Q: The target is Immunity protein 51 from Isosphaeraceae, and the binder is a nanobody.

Target: MGGEAYFVAPDACPRRSVSDHVQQLTATGYPCREEADEWGHWVVFDGLESTLNFTVEEGVAVFATFEMAVMNDPPELFDAVERAFAEAGWETGPVEEG

Starting design: QVQLQESGGGLVQPGGSLRLSCAASGSLDNSIALGWYRQDPGKGRELVALILGDGRIYYAGSVKGRFTISRDNAKNTVYLEMSSLKPEDTAVYYCNALIRQDDGRVVQFWGQGTQVTVSS

Here is the predicted structure of the unmutated complex.
Amino acid sequence: MGGEAYFVAPDACPRRSVSDHVQQLTATGYPCREEADEWGHWVVFDGLESTLNFTVEEGVAVFATFEMAVMNDPPELFDAVERAFAEAGWETGPVEEG
Amino acid sequence: QVQLQESGGGLVQPGGSLRLSCAASGSLDNSIALGWYRQDPGKGRELVALILGDGRIYYAGSVKGRFTISRDNAKNTVYLEMSSLKPEDTAVYYCNALIRQDDGRVVQFWGQGTQVTVSS
């Protein structure tokens, strides 16, 4: 079951930039990079199709959504991404389309 | 289950104001996130404003100080108050909600959009 996930930084959570999250995700074995564009703060994984979109306030990441490309990307990516946010103290969970 | 319906869009002169409303057909009490996004033709959707379930509010830099997001839980409605409108604000505006269901699943809902056109 592919899909989406949401991630919310609790108010008391240490302040982290998108770059901090990129470093953490890369360390889990999924190299990725931030792409600046008109749609905001996107993170793409090298050689994969799944994406993260971050909401950023004054350099601090506060919310994110993850779109998993289940047909092309390894299913383990979803668990790795979810775990990385959980380890950072963020609230995480899967999202279904209504 | 939940349907979102935007209203309040229209044609307005630069410097003008509009209030967008997003009426939900069900409760917004268990929202993880409520937001407004906008989309230019041929572009992706840009976050405009976000209310998290704990009440924290965030704005895109391009609208901070000019737009205000709010909610009225009794009416299951989310608002976007827009002032000092610029031609660059022209877009279709979409309401979005991430809502935790009674069974614990989180479901994403989108409205159908309302057009805002800022032009002399």

How does the starting design sit?

A: Its CDR3 runs along a target strand, pairing backbones with target E96 and G98. Binder A33, L50 and L52 gather around target F63, while binder R100, R105 and K64 form salt bridges with target E91, E96 and E57, respectively. Numbering is sequential along each chain and follows no antibody scheme. All structures and effects here are computed predictions about the interface, not measurements.

Q: With that as the parent sequence, what does I32M+Y59H+Q108M do? I32 touches target Y6, and Y59 has no steady partner. Q108 hydrogen-bonds to target E4 and E97 and pairs backbones with E96 and G98.

A: The predicted effect is strongly negative, and the mutant has no reliable pose. Losing the polar side chain at 108 may matter, but the edits cannot be separated.

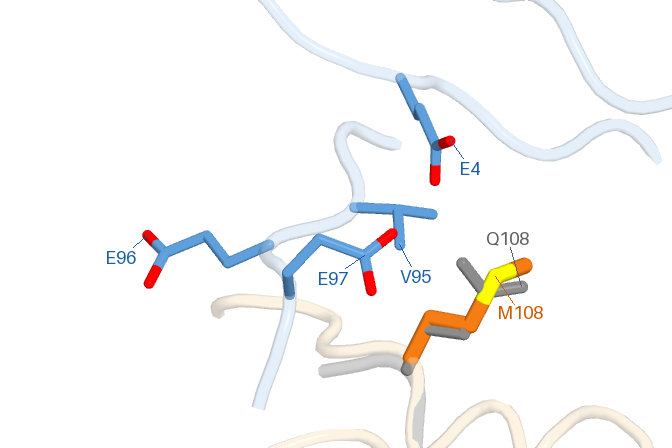
Q108M overlaid on the parent's pose near target E4, V95, E96 and E97, with the old side chain gray, the new one orange and the target blue. Here and below, any dashes link polar atoms that lie close in one sampled model; the text follows the consensus of the predictions, so the two can differ.

Q: What about L50F+L52Y+Y58N in CDR2? Both leucines touch target F63, L50 also meets T55, and Y58 lies against target T55, E57 and V62.

A: This has a large negative predicted effect, with no dependable placement. Two new rings may crowd target F63, though the asparagine could also contribute.

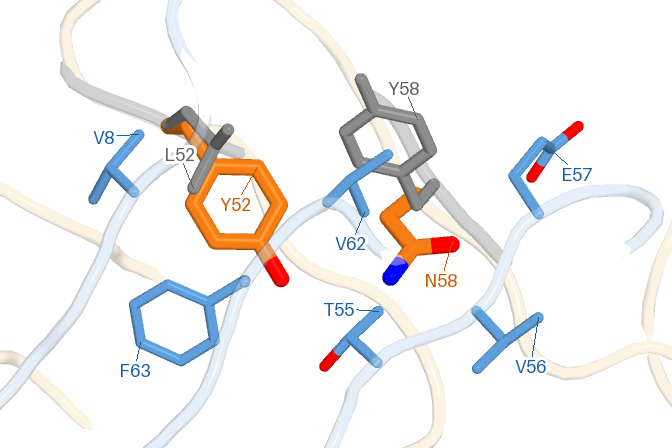
Y58N and L52Y overlaid on the parent's pose near target T55, E57, V62 and F63.

Q: And L50F+V106H+F109M? Besides L50's contacts, V106 touches target Y6 and pairs backbones with E96, while F109 rests on target G98.

A: The predicted effect is again strongly negative. The binder's position is too uncertain for contacts to show which edit is responsible.

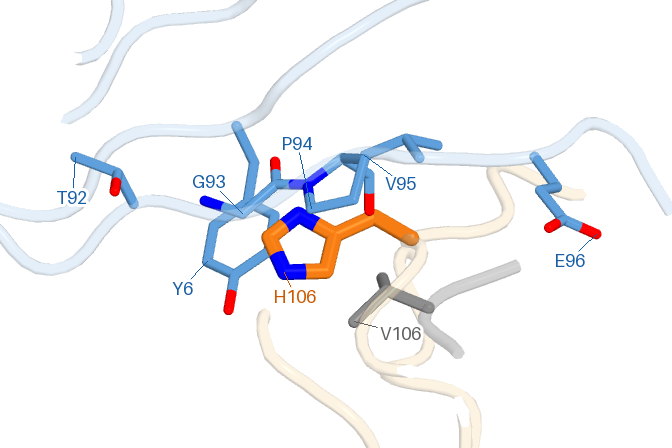
V106H overlaid on the parent's pose near target Y6 and T92 through E96.

Q: How does I32L fare, at the CDR1 residue touching target Y6?

A: Its predicted effect is negative. Leucine still touches target Y6, so the contacts do not explain the drop.

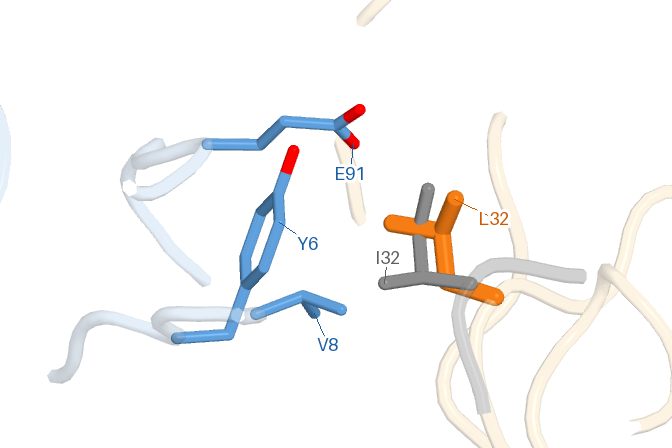
I32L beside target Y6, V8 and E91.

Q: What happens with V106W, where valine meets target Y6 and the backbone of E96?

A: The predicted effect is positive, and this mutant becomes the parent sequence. Tryptophan spreads across target Y6, V8, E91, T92, G93 and V95, with backbone hydrogen bonds to P94 and E96. Its broad ring probably covers surface that valine cannot reach. Elsewhere, binder L52 gains target V8 and binder S62 gains target E38, while some packing is lost, including binder I32 on target Y6.

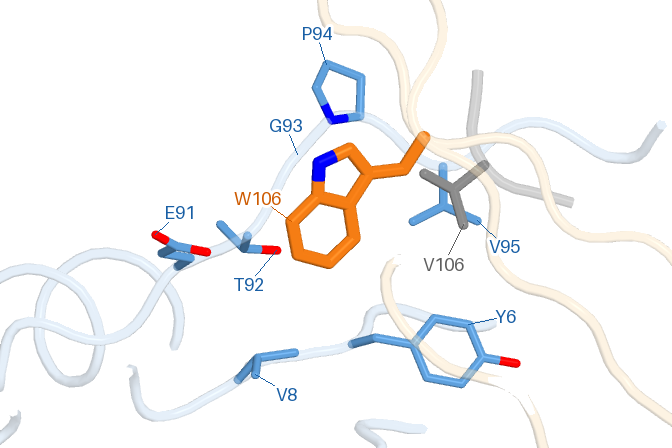
V106W among target Y6, V8 and E91 through V95.

Q: What does W106T do to that ring's site around target Y6, V8 and V95?

A: A strongly negative effect is predicted, with no reliable pose. Threonine is about the size of the earlier valine, so its polarity probably matters as well as the lost ring.

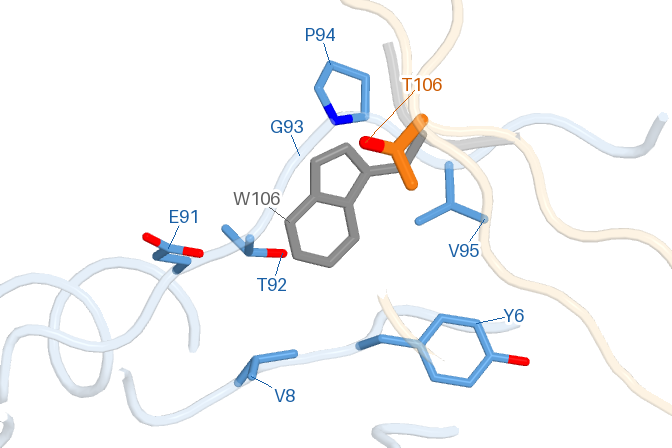
W106T overlaid on the parent's pose near target Y6, V8 and E91 through V95.

Q: Consider D54H+W106Q+Q108R. D54 grazes target D11, and W106 covers the same patch. Q108 keeps its earlier bonds and now also contacts target Y6 and V95.

A: Together they have a strongly negative predicted effect and leave the placement uncertain. A polar residue replacing tryptophan is a plausible cause, although this mutant does not isolate it.

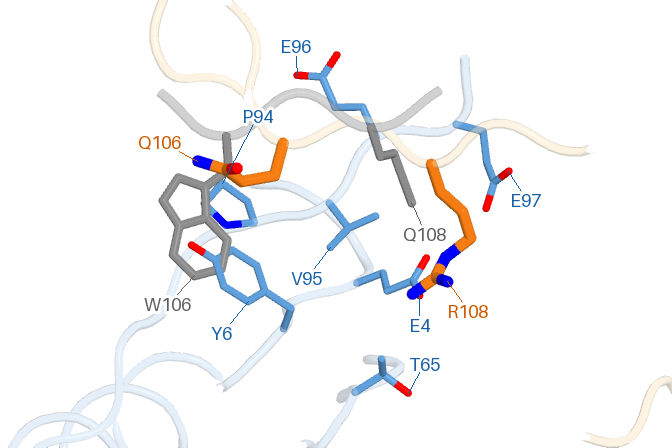
Q108R and W106Q with target E4, Y6 and P94 through E97.

Q: What about D54F alone, at the fringe of target D11?

A: The predicted effect is large and negative. Phenylalanine hardly reaches D11 either, but binder R56 leaves target A9 and D11 for a salt bridge with target E57, which binder K64 loses. The aspartate may help hold R56 in place.

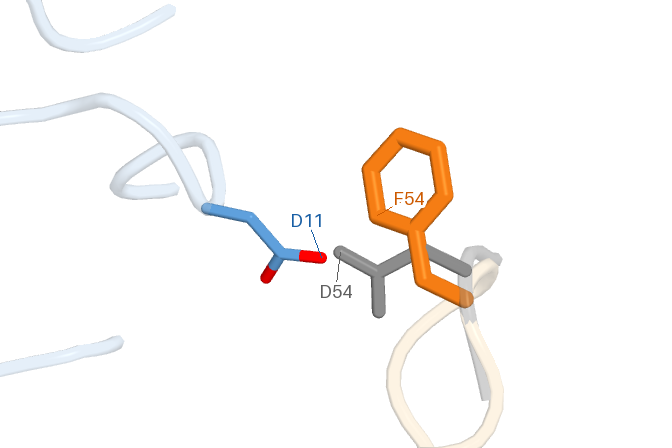
D54F near target D11.

Q: And L50G, where leucine rests on target F63?

A: That mutant's predicted effect is strongly negative. Glycine makes no lasting contact, and although binder Y58 picks up target F63, binder E46 loses target W42. Removing the side chain probably leaves a hollow beside the F63 ring.

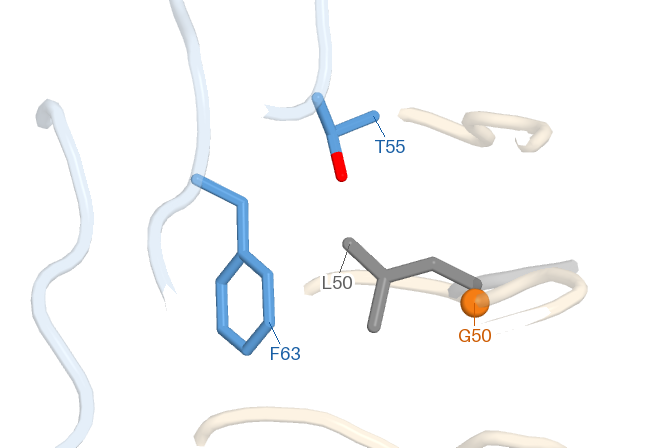
L50G beside target T55 and F63.

Q: How does L50K+W106S+F109W do? The old residues cover target F63, the patch around Y6, and G98, respectively.

A: The predicted effect is heavily negative, and no convincing pose emerges. Charged or polar groups at 50 and 106 probably suit those aromatic partners poorly, but each edit's share is unknown.

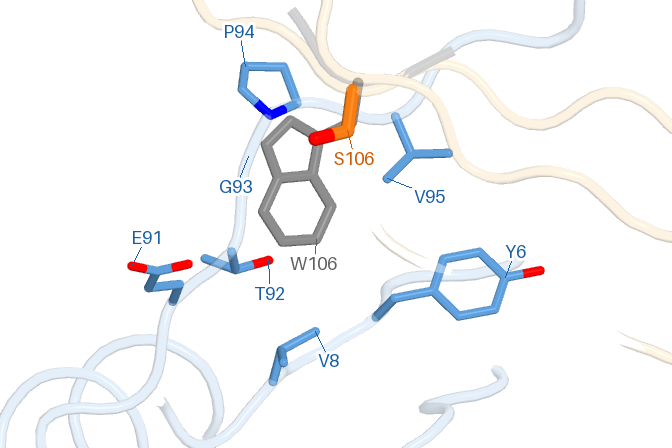
W106S overlaid on the parent's pose near target Y6, V8 and E91 through V95.

Q: V107 leans on target E96. What does V107Y change?

A: The predicted effect is about neutral, so the parent sequence keeps valine. Tyrosine touches the same E96, and binder R100 loses its salt bridge to target E91. The larger ring seems to find nothing extra to cover.

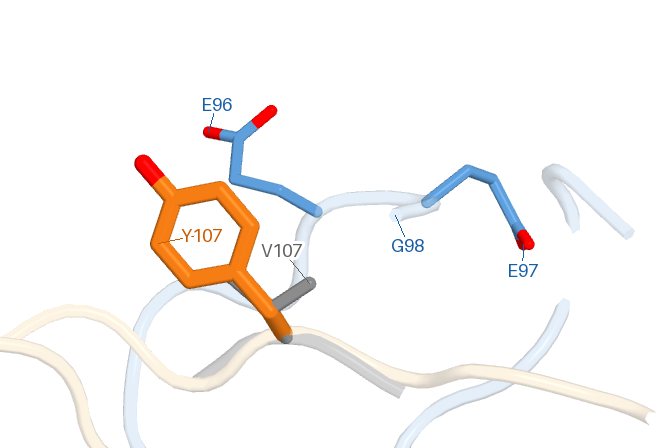
V107Y beside target E96, E97 and G98.

Q: What of L52M+Y58E+Q108K? L52 touches target V8 and F63, Y58 touches target T55, E57 and V62, and Q108 hydrogen-bonds to target E4, Y6 and E97.

A: The combination has a negative predicted effect. Binder K108 forms salt bridges with target E4 and E97, and binder M52 shifts to target V62. However, binder E58 sits close to target E57, which loses its bridge to binder K64. Repulsion between the glutamates may outweigh any benefit from lysine.

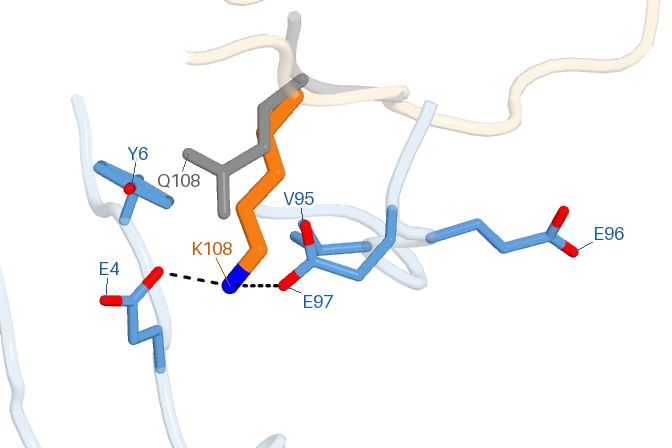
Q108K among target E4, Y6, V95, E96 and E97.

Q: And I32L+L52F+Q108H? I32 now only brushes target V8, while L52 and Q108 have the contacts just described.

A: Here the predicted effect is strongly negative, without a trustworthy pose. I32L is unfavorable alone in the starting design, but the other edits may add to the cost.

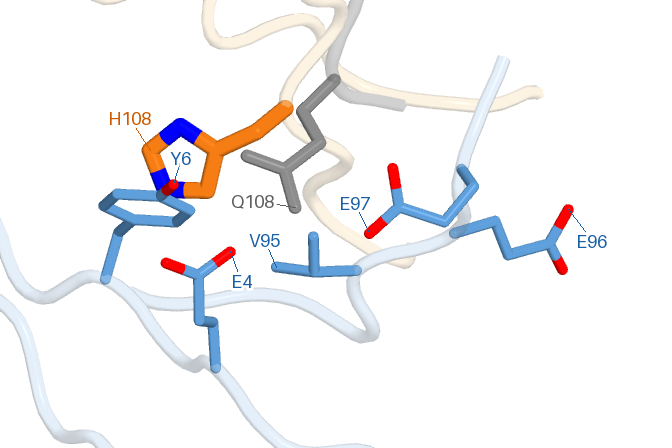
Q108H overlaid on the parent's pose near target E4, Y6 and V95 through E97.

Q: What follows from D54S+N96G+L98Y? D54 skims target D11, N96 skims target Y6, and L98 packs against that same tyrosine.

A: A large negative effect is predicted. The binder cannot be placed reliably, so contacts offer no explanation.

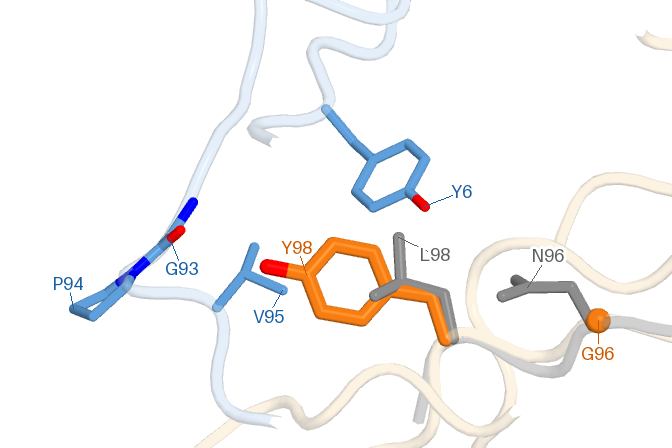
L98Y and N96G overlaid on the parent's pose near target Y6, G93, P94 and V95.

Q: How about Y58A, where tyrosine lies across target T55, E57 and V62?

A: Its predicted effect is positive, and A58 joins W106 in the parent sequence. Alanine only grazes target T55 and V56, and binder L52 gains target V62. The gain comes despite losing the bridge from binder K64 to target E57 and the contact of binder E46 with target W42. Tyrosine may be too bulky for CDR2 to settle comfortably.

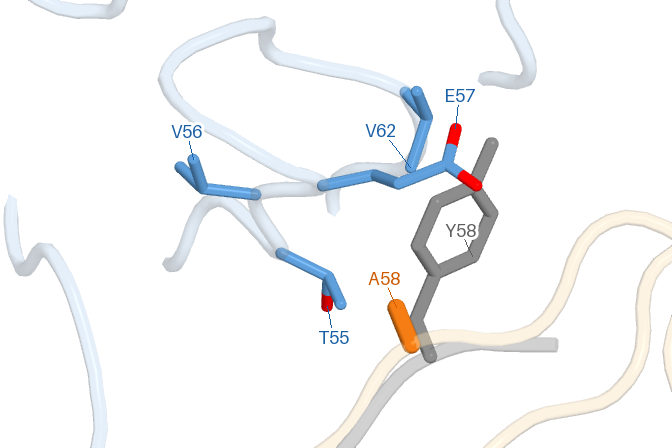
Y58A beside target T55, V56, E57 and V62.

Q: Binder I57 is just within reach of target E57. What does I57R do?

A: The predicted effect comes out negative. Arginine stays at the margin of target E57 and forms no salt bridge, while binder V63 loses target W39. A nearby opposite charge seems insufficient without suitable geometry.

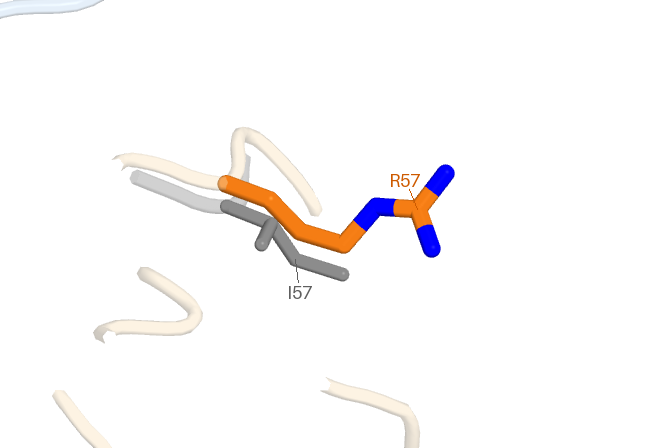
I57R, with no target residue close enough to be drawn.

Q: What about L50M+A58P+Q108K? L50 rests on target F63, A58 grazes target T55 and V56, and Q108 hydrogen-bonds to target E4, Y6 and E97.

A: The predicted effect is positive, and all three edits enter the parent sequence. M50 keeps target F63, and P58 packs against target T55 and V62. K108 forms salt bridges with target E4 and E97 while retaining the Y6 hydrogen bond and the backbone pairing. Binder I57 also gains a backbone hydrogen bond to target E57, and binder L98 reaches target F63. Matching charges and a snugger CDR2 may both help, but no single edit can be credited.

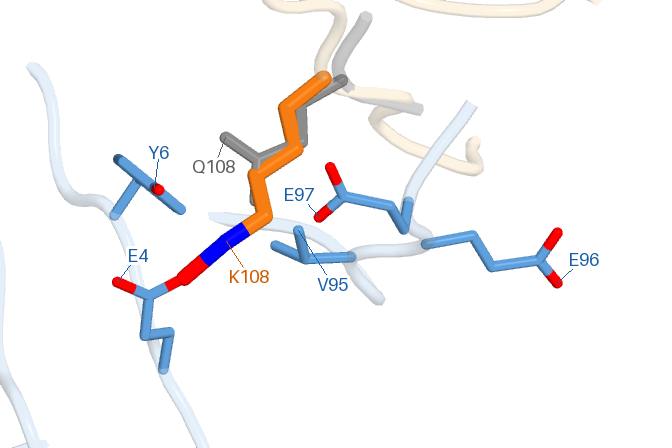
Q108K with target E4, Y6, V95, E96 and E97.

Q: And P58Y, where proline sits on target T55 and V62?

A: This edit has a strongly negative predicted effect. Tyrosine touches target T55 and V56, while binder R56 and I57 both lose their hold on target E57. As with Y58A, this suggests that a large ring displaces its neighbors.

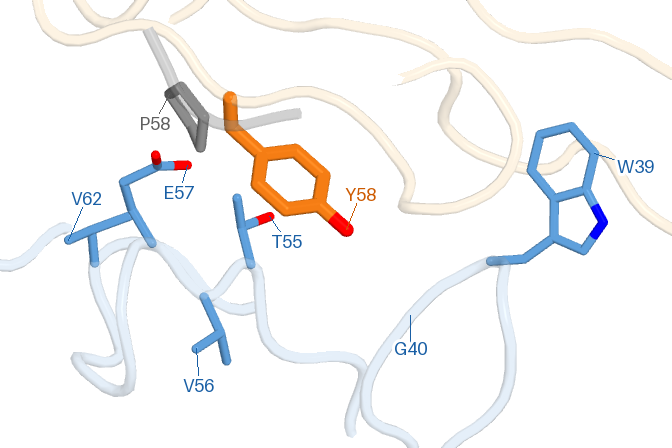
P58Y among target W39, T55, V56, E57 and V62.

Q: R105 packs against target E96 and forms a salt bridge with it. What does R105S do?

A: The predicted effect is roughly neutral, and the parent sequence keeps arginine. Serine scarcely reaches target P94 and E96, so the bridge appears to add little, perhaps because water competes for those charges.

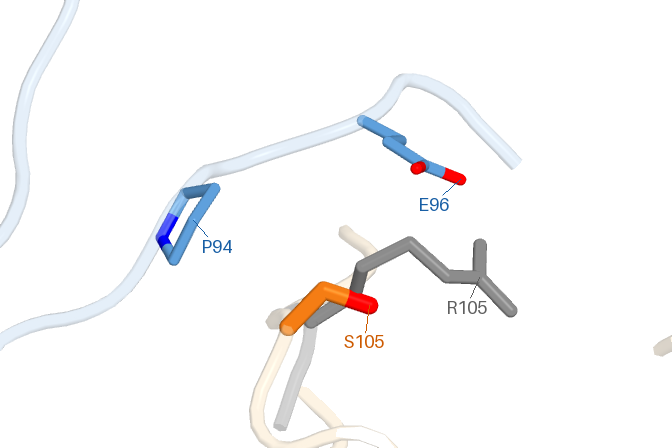
R105S near target P94 and E96.

Q: Which design is best overall?

A: It carries L50M+Y58P+V106W+Q108K. Relative to the start, the predicted effect is strongly positive, and the interface is modelled with confidence.

Final design: QVQLQESGGGLVQPGGSLRLSCAASGSLDNSIALGWYRQDPGKGRELVAMILGDGRIPYAGSVKGRFTISRDNAKNTVYLEMSSLKPEDTAVYYCNALIRQDDGRWVKFWGQGTQVTVSS

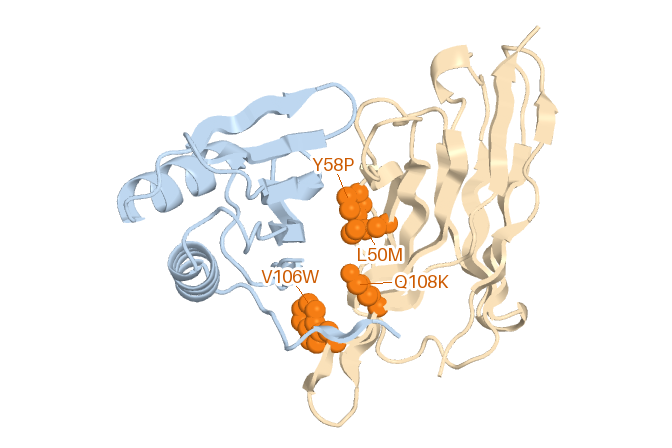
The whole final complex, with the target pale blue, the binder pale orange and side chains that differ from the start as orange spheres.

Q: What does this target want from a binder?

A: The predictions favor a CDR3 that pairs backbones with target P94, E96 and G98, with tryptophan at binder 106 covering the patch around target Y6, V8 and V95. Lysine at binder 108 suits the acidic target E4 and E97, although its benefit appears only in combination. In CDR2, they favor leucine or methionine at 50 against target F63, and a compact alanine or proline at 58 near target T55. Binder 105 and 107 seem more tolerant.

They disfavor small or polar residues at binder 106, glycine at 50, phenylalanine at 54, leucine at 32 and arginine at 57. At binder 58, they weigh against a bulky tyrosine and possibly against a negative charge facing target E57.